# Minibinder design against Ligilactobacillus salivarius thioredoxin

The target is the thiol reductase thioredoxin of Ligilactobacillus salivarius.

Target sequence: MYNYFRNYQYKKRIKKCEKLKEISIHQFKDLLNNEKKEFVLLGRPNCIYCRKYLPKIISSLEKNNISAYYLNVEEIPVEEGKEMFDKIKIEWLPSLIWIRSKNKVEILNTYSSSSAISLWLKGTLQLK

Starting binder sequence: QTYSANMSNAEAVEATRELIARAERGEISVEEALRIALSYNERMDMDAEEFEALFNGDDEVKLGLLYVTLEDAEWDLEAELDN

Computed backbone of the complex, before any changes:
């Protein structure tokens, strides 16, 4: 009961945020292969830190007028997900990343405050 | 207008705490308190039939959902204050 309720709240936040657009694993692979310099949030509803930090991530995206894609990793076969995320060195969820090239991403290293996330977003955009 | 879209995060947290207190005192039903709390800032957008089907439990379960709702509102407030 509580997990279903929490998952519903998480998914609703994703859908309501105009700065987030949910994508499939195939769309994410296309972004990587085409070296699209975009932000992507990796997460899953059944993850306490994903739920806890989502409001701060959304606040930072909205304040800075920055858009990102969202990828729900629960819909990916475990082996496929592990292989792909090992290649780009994703070790934790949530992960807010910026695609630099096919096999290289910049990864946010703190989710503790909306202001820290905002500084990272703005600083990373200057690499574009 | 039947929605509460003009509520600040601080107001939603305080109002949800009051709903929990009133429900625990028996002044309103736990189900009604939960329905009201979920209406704040459109936190959960479902009709009464959908709500009942999803949360078919006793008052103890629904009271627990009220505390989860409070936690979610507190995370919104924290995100706002961090900015």
């Amino acid at each position: 009961m509580y997990n279903y309720f929490r998952n519903y709240q998480y998914k609703k936040r994703i859908k309501k945020c105009e700065k987030l657009k949910e994508i499939s694993i195939h769309q994410f692979k296309d972004l990587l292969n085409n070296e699209k310099k975009e932000f992507v949030l990796l997460g899953r509803p059944n993850c306490i830190y994903c739920r806890k930090y989502l409001p701060k991530i959304i606040s930072s995206l909205e304040k800075n007028n920055i858009s990102a894609y969202y990828l729900n990793v629960e819909e990916i076969p475990v082996e496929e997900g592990k292989e792909m995320f090992d290649k780009i060195k994703i070790e934790w969820l949530p992960s807010l990343i910026w695609i630099r090239s096919k096999n290289k991403v910049e990864i946010l290293n703190t989710y503790s405050s909306s202001s820290a996330i905002s500084l990272w977003l703005k600083g990373t955009l200057q690499l574009k | 207008q039947t929605y509460s879209a003009n509520m600040s995060n601080a107001e939603a947290v305080e109002a949800t705490r009051e709903l929990i207190a009133r429900a625990e005192r028996g002044e309103i039903s736990v189900e009604e308190a939960l329905r009201i709390a979920l209406s704040y800032n459109e936190r959960m957008d479902m009709d009464a039939e959908e709500f009942e089907a999803l949360f078919n439990g006793d008052d103890e379960v629904k009271l627990g959902l009220l505390y989860v709702t409070l936690e979610d509102a507190e995370w919104d407030l924290e995100a706002e204050l961090d900015n």

All structures and binding outcomes here are computed predictions, and none has been measured.

1. Mutating the binder's Asn41 to Arg, Ala79 to Val, Asp82 to Glu and Asn83 to Gly gives a variant predicted to bind worse. Originally, loop residue Asn41 hydrogen-bonds through backbone to target Lys16, while the other three, at the binder's C-terminal end, engage target Pro55, Lys56, Ser59, Lys63, Ser113 and Ser114. The variant has no reliable pose, and no single mutation can be blamed.

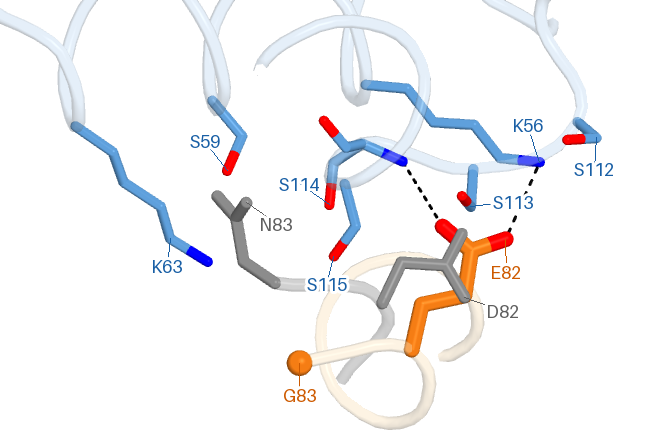
Asp82 to Glu and Asn83 to Gly near target Lys56, Ser59, Lys63 and Ser114, with old side chains gray, new ones orange and target residues blue. Each close-up shows one of several predicted models, with close polar atoms joined by dashes; the discussion ignores those that don't recur across predictions.

2. Leu38 to Met, in helix 2, leaves predicted binding about the same. Leucine packs against target Phe5, whereas methionine makes no lasting contact. Other contacts rearrange, with binder Met44 leaving target Phe5 and Tyr8 and binder Glu50 reaching Tyr8, so the leucine contact seems dispensable. The starting sequence remains the working design.

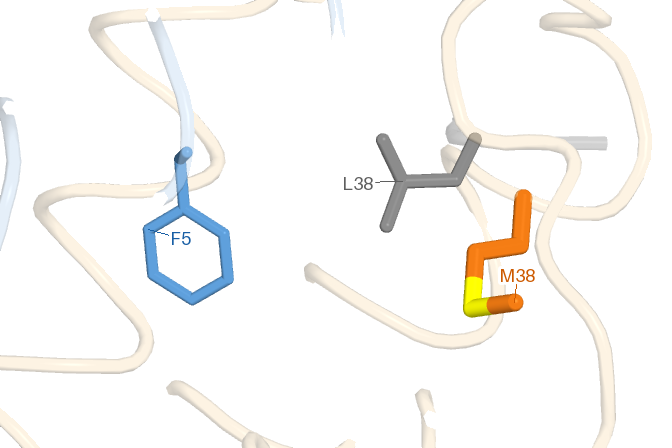
Leu38 to Met beside target Phe5.

3. With Asp82 to Tyr, in helix 4, the variant comes out far behind in the prediction. Aspartate forms a salt bridge with target Lys56 and rests against Ser113 and Ser114. A bulky, neutral ring cannot keep that charge pairing, which may be why no convincing pose emerges.

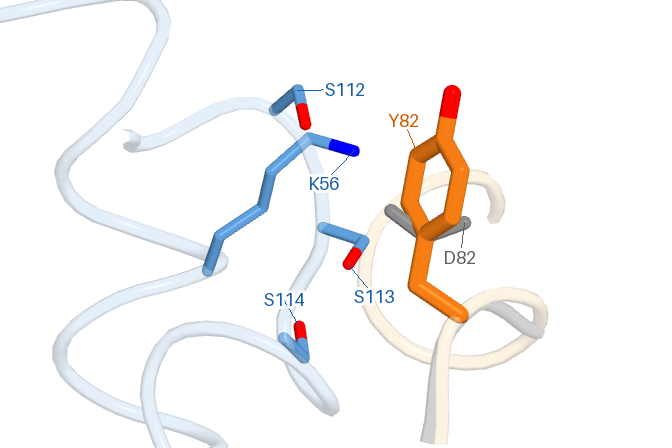
Asp82 to Tyr, overlaid on the earlier pose, near target Lys56 and Ser112 to Ser114.

4. Glu78 to Leu is predicted to bind much more weakly. This helix 4 glutamate also lies against target Lys56 and pairs with its charge. Leucine could supply packing but no acid, and the complex becomes uncertain, suggesting that charge matters here.

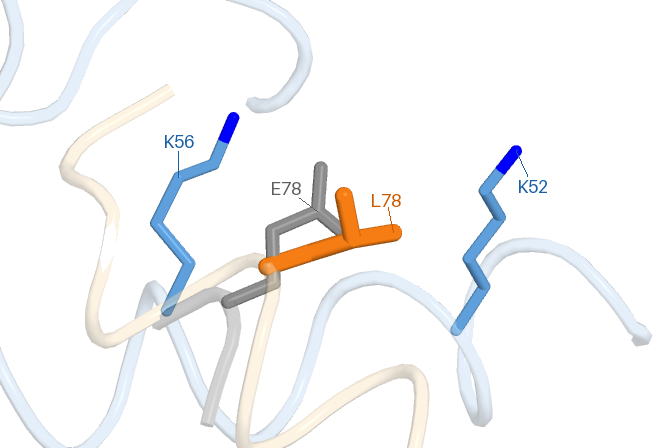
Glu78 to Leu near target Lys52 and Lys56.

5. Changing Ala79 to Ser puts the variant behind in the prediction. From helix 4, alanine sits against target Pro55 and Lys56, with a backbone hydrogen bond to Ser114. Serine is more polar and less favorable in a helix, and either property could explain the lack of a dependable pose.

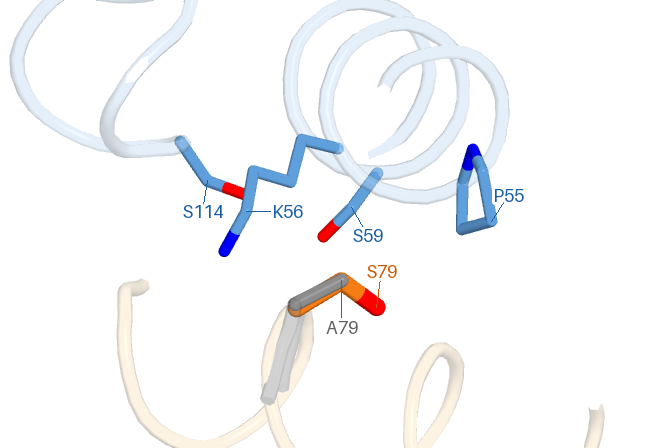
Ala79 to Ser among target Pro55, Lys56, Ser59 and Ser114.

6. Together, Leu54 to Tyr, Val68 to Tyr, Glu78 to Tyr and Asn83 to Leu are predicted to bind far worse. Leu54 in helix 3 contacts target Tyr4, and Val68 in helix 4 contacts target Phe5 and Arg6. The variant, which cannot be placed reliably, enlarges both and gives up the side chains that bond to target Lys56 and Ser59. Crowding and lost polar bonds are both plausible causes.

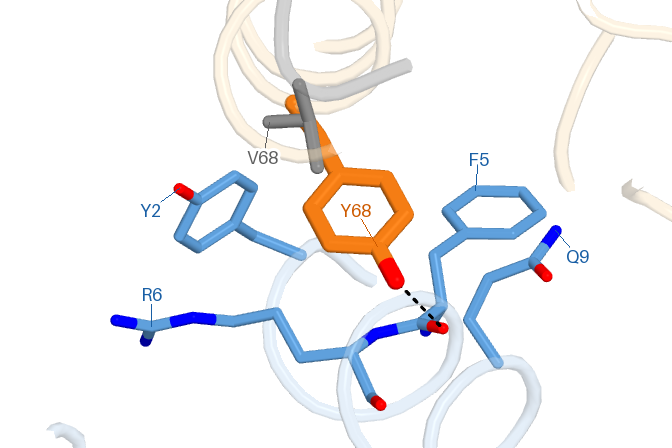
Val68 to Tyr near target Tyr2, Phe5, Arg6 and Gln9.

7. Leu54 to Tyr alone makes no real difference to the prediction and is not kept. Leucine's packing against target Tyr4 gives way to glancing contact with Met1 and Tyr4, while contacts elsewhere are both gained and lost. The previous variant's setback therefore probably comes from its other mutations or from the combination.

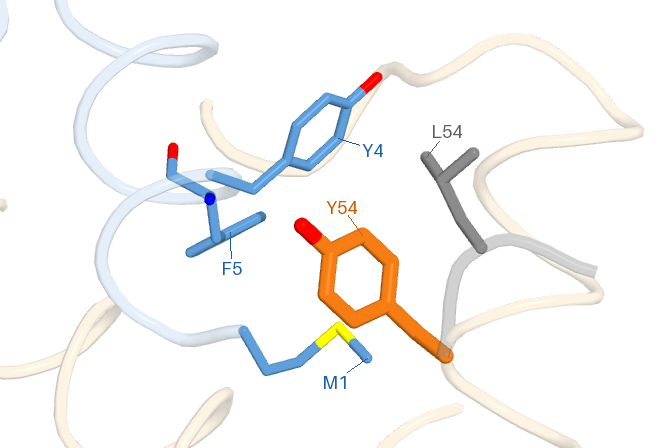
Leu54 to Tyr near target Met1, Tyr4 and Phe5, with the old binder overlaid on the new pose.

8. For Glu78 to Arg, predicted binding is far weaker. A positive charge replaces the acid paired with target Lys56, and no trustworthy pose results. Repulsion is possible, but neutral leucine also falls far behind, so losing the acid may be enough.

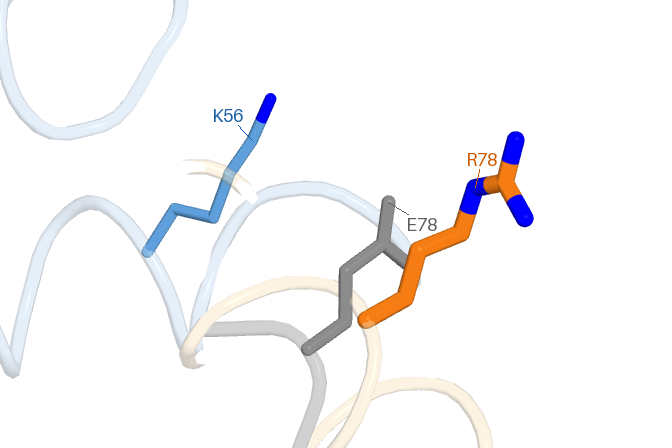
Glu78 to Arg beside target Lys56.

9. Phe55 to Trp, in helix 3, is predicted to bind worse. Phenylalanine nestles against target Met1 and Phe5. Tryptophan is still aromatic, but its larger ring system may not fit, and the binder's placement becomes doubtful.

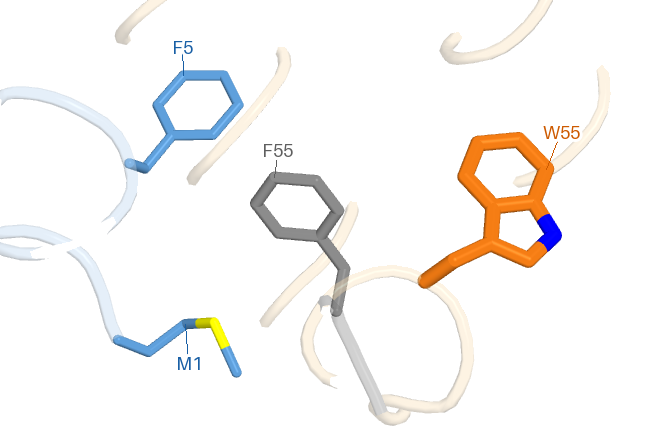
Phe55 to Trp, overlaid on the earlier pose, beside target Met1 and Phe5.

10. The variant with Glu42 to Tyr comes out behind in the prediction. This loop residue reaches target Lys16 through a backbone hydrogen bond, which tyrosine could in principle keep. The contacts therefore do not explain why the pose turns uncertain.

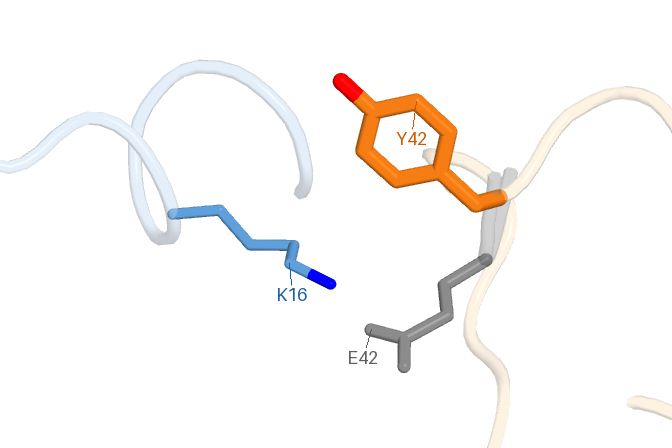
Glu42 to Tyr near target Lys16.

11. Glu60 to Gln, Gly64 to Ala, Leu65 to Phe and Trp75 to Tyr, all in helix 4, are together predicted to bind much more tightly. The pose shifts. Gly64 only grazes target Tyr2, but Ala64 packs against Met1, Tyr2 and Phe5. Phe65 keeps leucine's contact with target Phe5, though not Tyr2, and Tyr75 lies against target Arg51 and Lys52 as tryptophan does. Gln60 loses glutamate's faint touch on target Tyr2. Closer packing on the target's N-terminal helix may underlie the gain, although this variant cannot apportion credit. It becomes the working design.

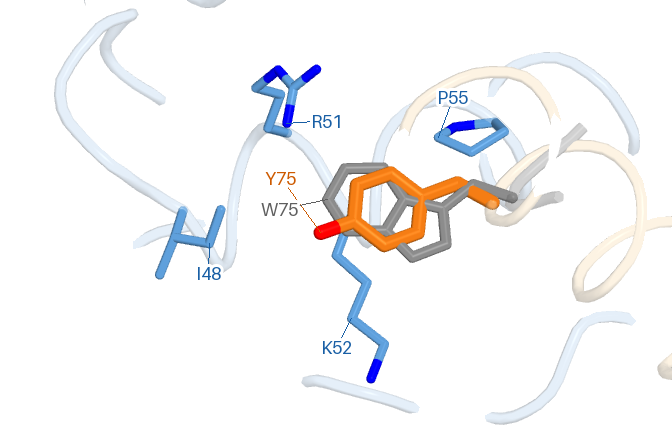
Trp75 to Tyr among target Ile48, Arg51, Lys52 and Pro55.

12. Reverting Ala64 to Gly leaves the variant far behind the working design in the prediction. Firm packing against target Met1, Tyr2 and Phe5 dwindles to a brush with the two rings, and a regained salt bridge from binder Glu78 to target Lys56 does not compensate. This isolates the alanine as important: its methyl group probably fills a small gap and steadies helix 4.

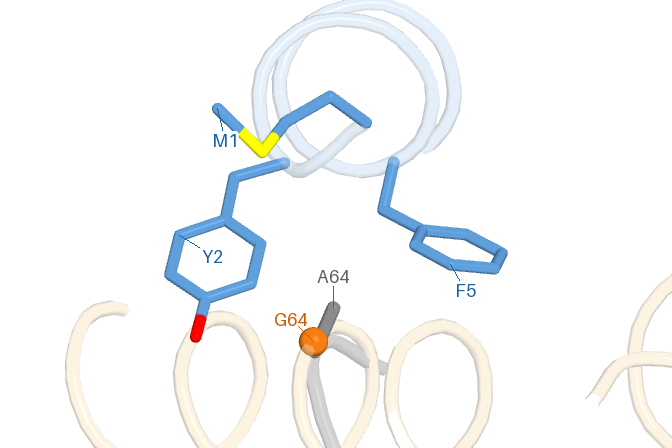
Ala64 to Gly facing target Met1, Tyr2 and Phe5.

13. Glu78 to Arg, now made in the new working design, is again predicted to bind far worse. Here the glutamate only skims target Lys52, so a broken salt bridge cannot explain the absence of a reliable pose. The acid may instead complement the broadly positive surface nearby, which would fit the leucine result too.

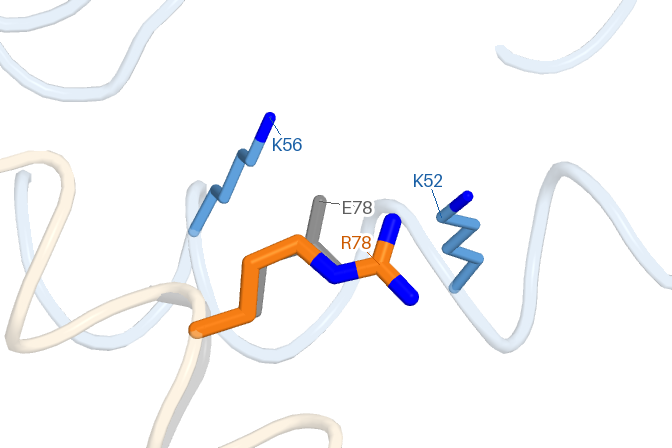
Glu78 to Arg, overlaid on the earlier pose, near target Lys52 and Lys56.

14. Tyr75 to Lys is predicted to weaken binding greatly. The tyrosine ring lies against target Arg51 and Lys52, the kind of basic side chains that pack well on aromatic faces. Lysine removes that surface and brings a like charge, a likely reason the variant finds no settled pose.

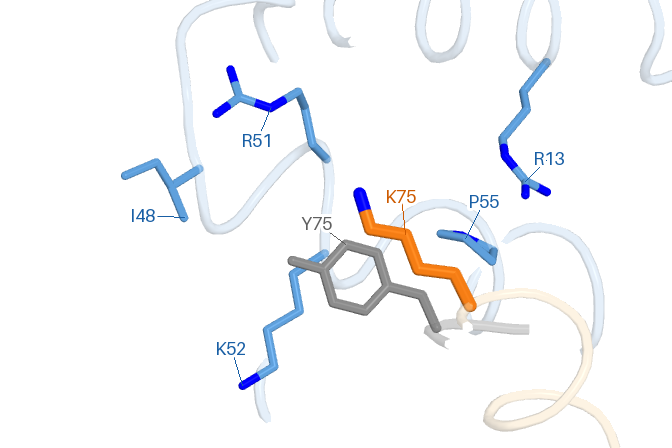
Tyr75 to Lys near target Arg13, Ile48, Arg51, Lys52 and Pro55.

15. With Asp72 to Val, in helix 4, the variant comes out ahead in the prediction. Aspartate's salt bridge with target Arg51 is exchanged for valine's packing against Gln9. Binder Glu71 also loses its bridge to Arg51, while binder Arg43 gains a backbone hydrogen bond to Gln9. Compact nonpolar packing appears to suit this spot better than charge, and Val72 joins the working design.

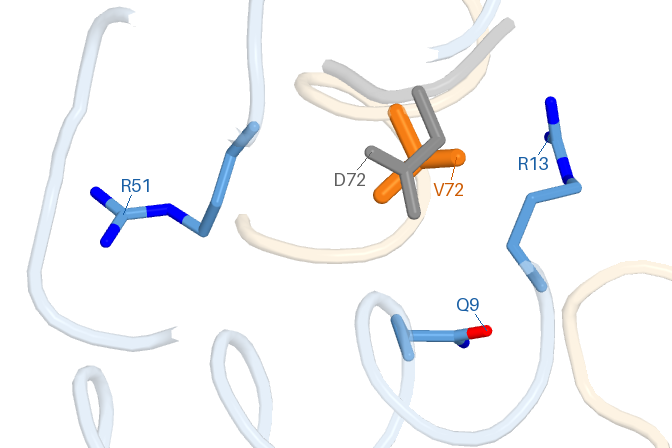
Asp72 to Val near target Gln9, Arg13 and Arg51.

16. Ile28 to Val is predicted to bind better and is carried forward. Neither side chain at this loop position makes lasting contact with the target. Elsewhere, binder Met44 gains packing on target Gln9 and a backbone hydrogen bond to Lys12, and binder Phe51 meets target Phe5, while binder Arg43 and Asp45 lose backbone bonds. Any effect is presumably indirect, through the binder's fold.

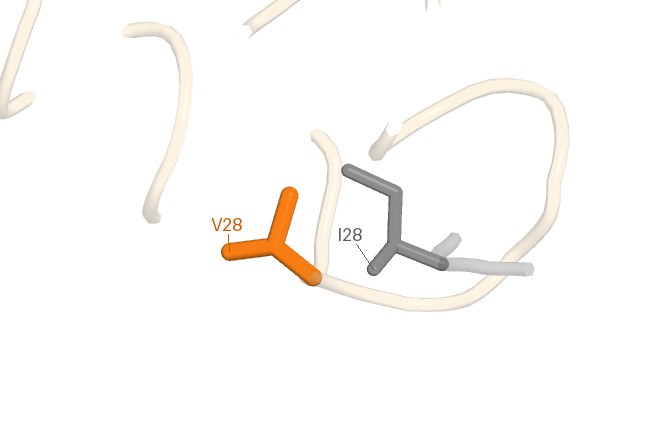
Ile28 to Val, with no target residue close enough to show.

17. Lengthening Asp59 to Glu, in helix 4, gives much weaker predicted binding. Neither acid holds a contact with the target. Yet the Met44 backbone bond and Phe51 packing just gained disappear, and binder Phe55 leaves target Tyr4, despite new contacts from binder Glu50 and Leu54. Aspartate may help cap the start of its helix, but the contacts alone do not explain so large a drop.

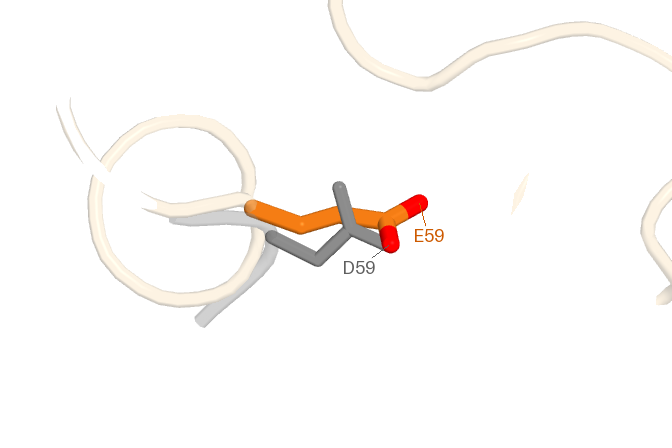
Asp59 to Glu, with no target residue within drawing range.

18. The combination of Met44 to Val, Val61 to Leu, Glu71 to Ile and Asp82 to Thr falls far behind in the prediction. Loop residue Met44 lies against target Gln9 and Lys12. In helix 4, Val61 contacts target Met1 and Phe5, while Glu71 and Asp82 form salt bridges with target Arg6 and Lys56. The variant has no dependable pose; removing both acids is a plausible cause, but it cannot be separated from the changes in size.

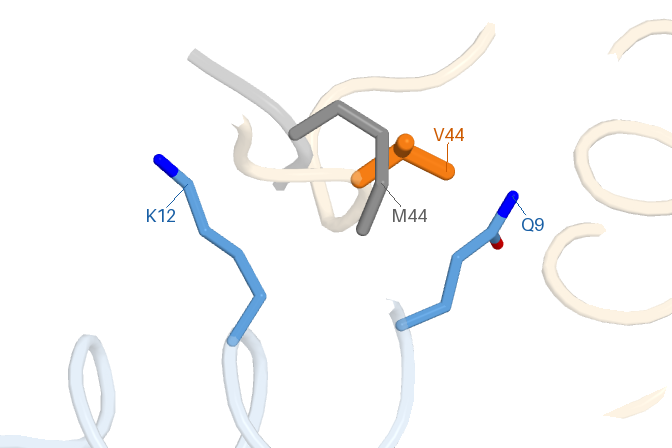
Met44 to Val, overlaid on the earlier pose, near target Gln9 and Lys12.

The best design overall is variant 16, which carries Val28, Gln60, Ala64, Phe65, Val72 and Tyr75. It is predicted to bind far better than the start, with a confidently modelled interface.

Final binder sequence: QTYSANMSNAEAVEATRELIARAERGEVSVEEALRIALSYNERMDMDAEEFEALFNGDDQVKLAFLYVTLEVAEYDLEAELDN

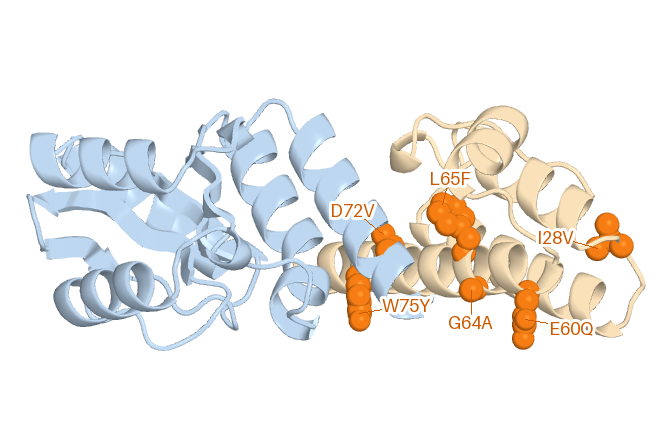
The final complex, with the target pale blue, the binder pale orange and side chains that differ from the start as orange spheres.

The predictions favor close nonpolar packing on the target's N-terminal helix. Binder Phe51, Phe55, Val61, Ala64, Phe65 and Val68 surround target Phe5, with alanine at 64 the best-supported choice. Binder Val72 and the loop's Met44 cover target Gln9, and binder Met46 meets target Tyr8.

Farther along helix 4, they favor an aromatic residue at 75 against target Arg51 and Lys52, and alanine at 79 against Pro55 and Lys56. Acids complement the basic surface: binder Glu71, Asp76 and Asp82 pair with target Arg6, Arg13 and Lys56, respectively, although only Asp82 is tested alone. Glu78 is favored even without a steady salt bridge.

The changes to avoid, on these predictions, are positive charge at binder positions 75 or 78, removal of the acid at 78 or 82, glycine at 64, serine at 79, tryptophan at 55 and tyrosine at 42. Positions away from the target also deserve care, with valine preferred to isoleucine at 28 and aspartate to glutamate at 59.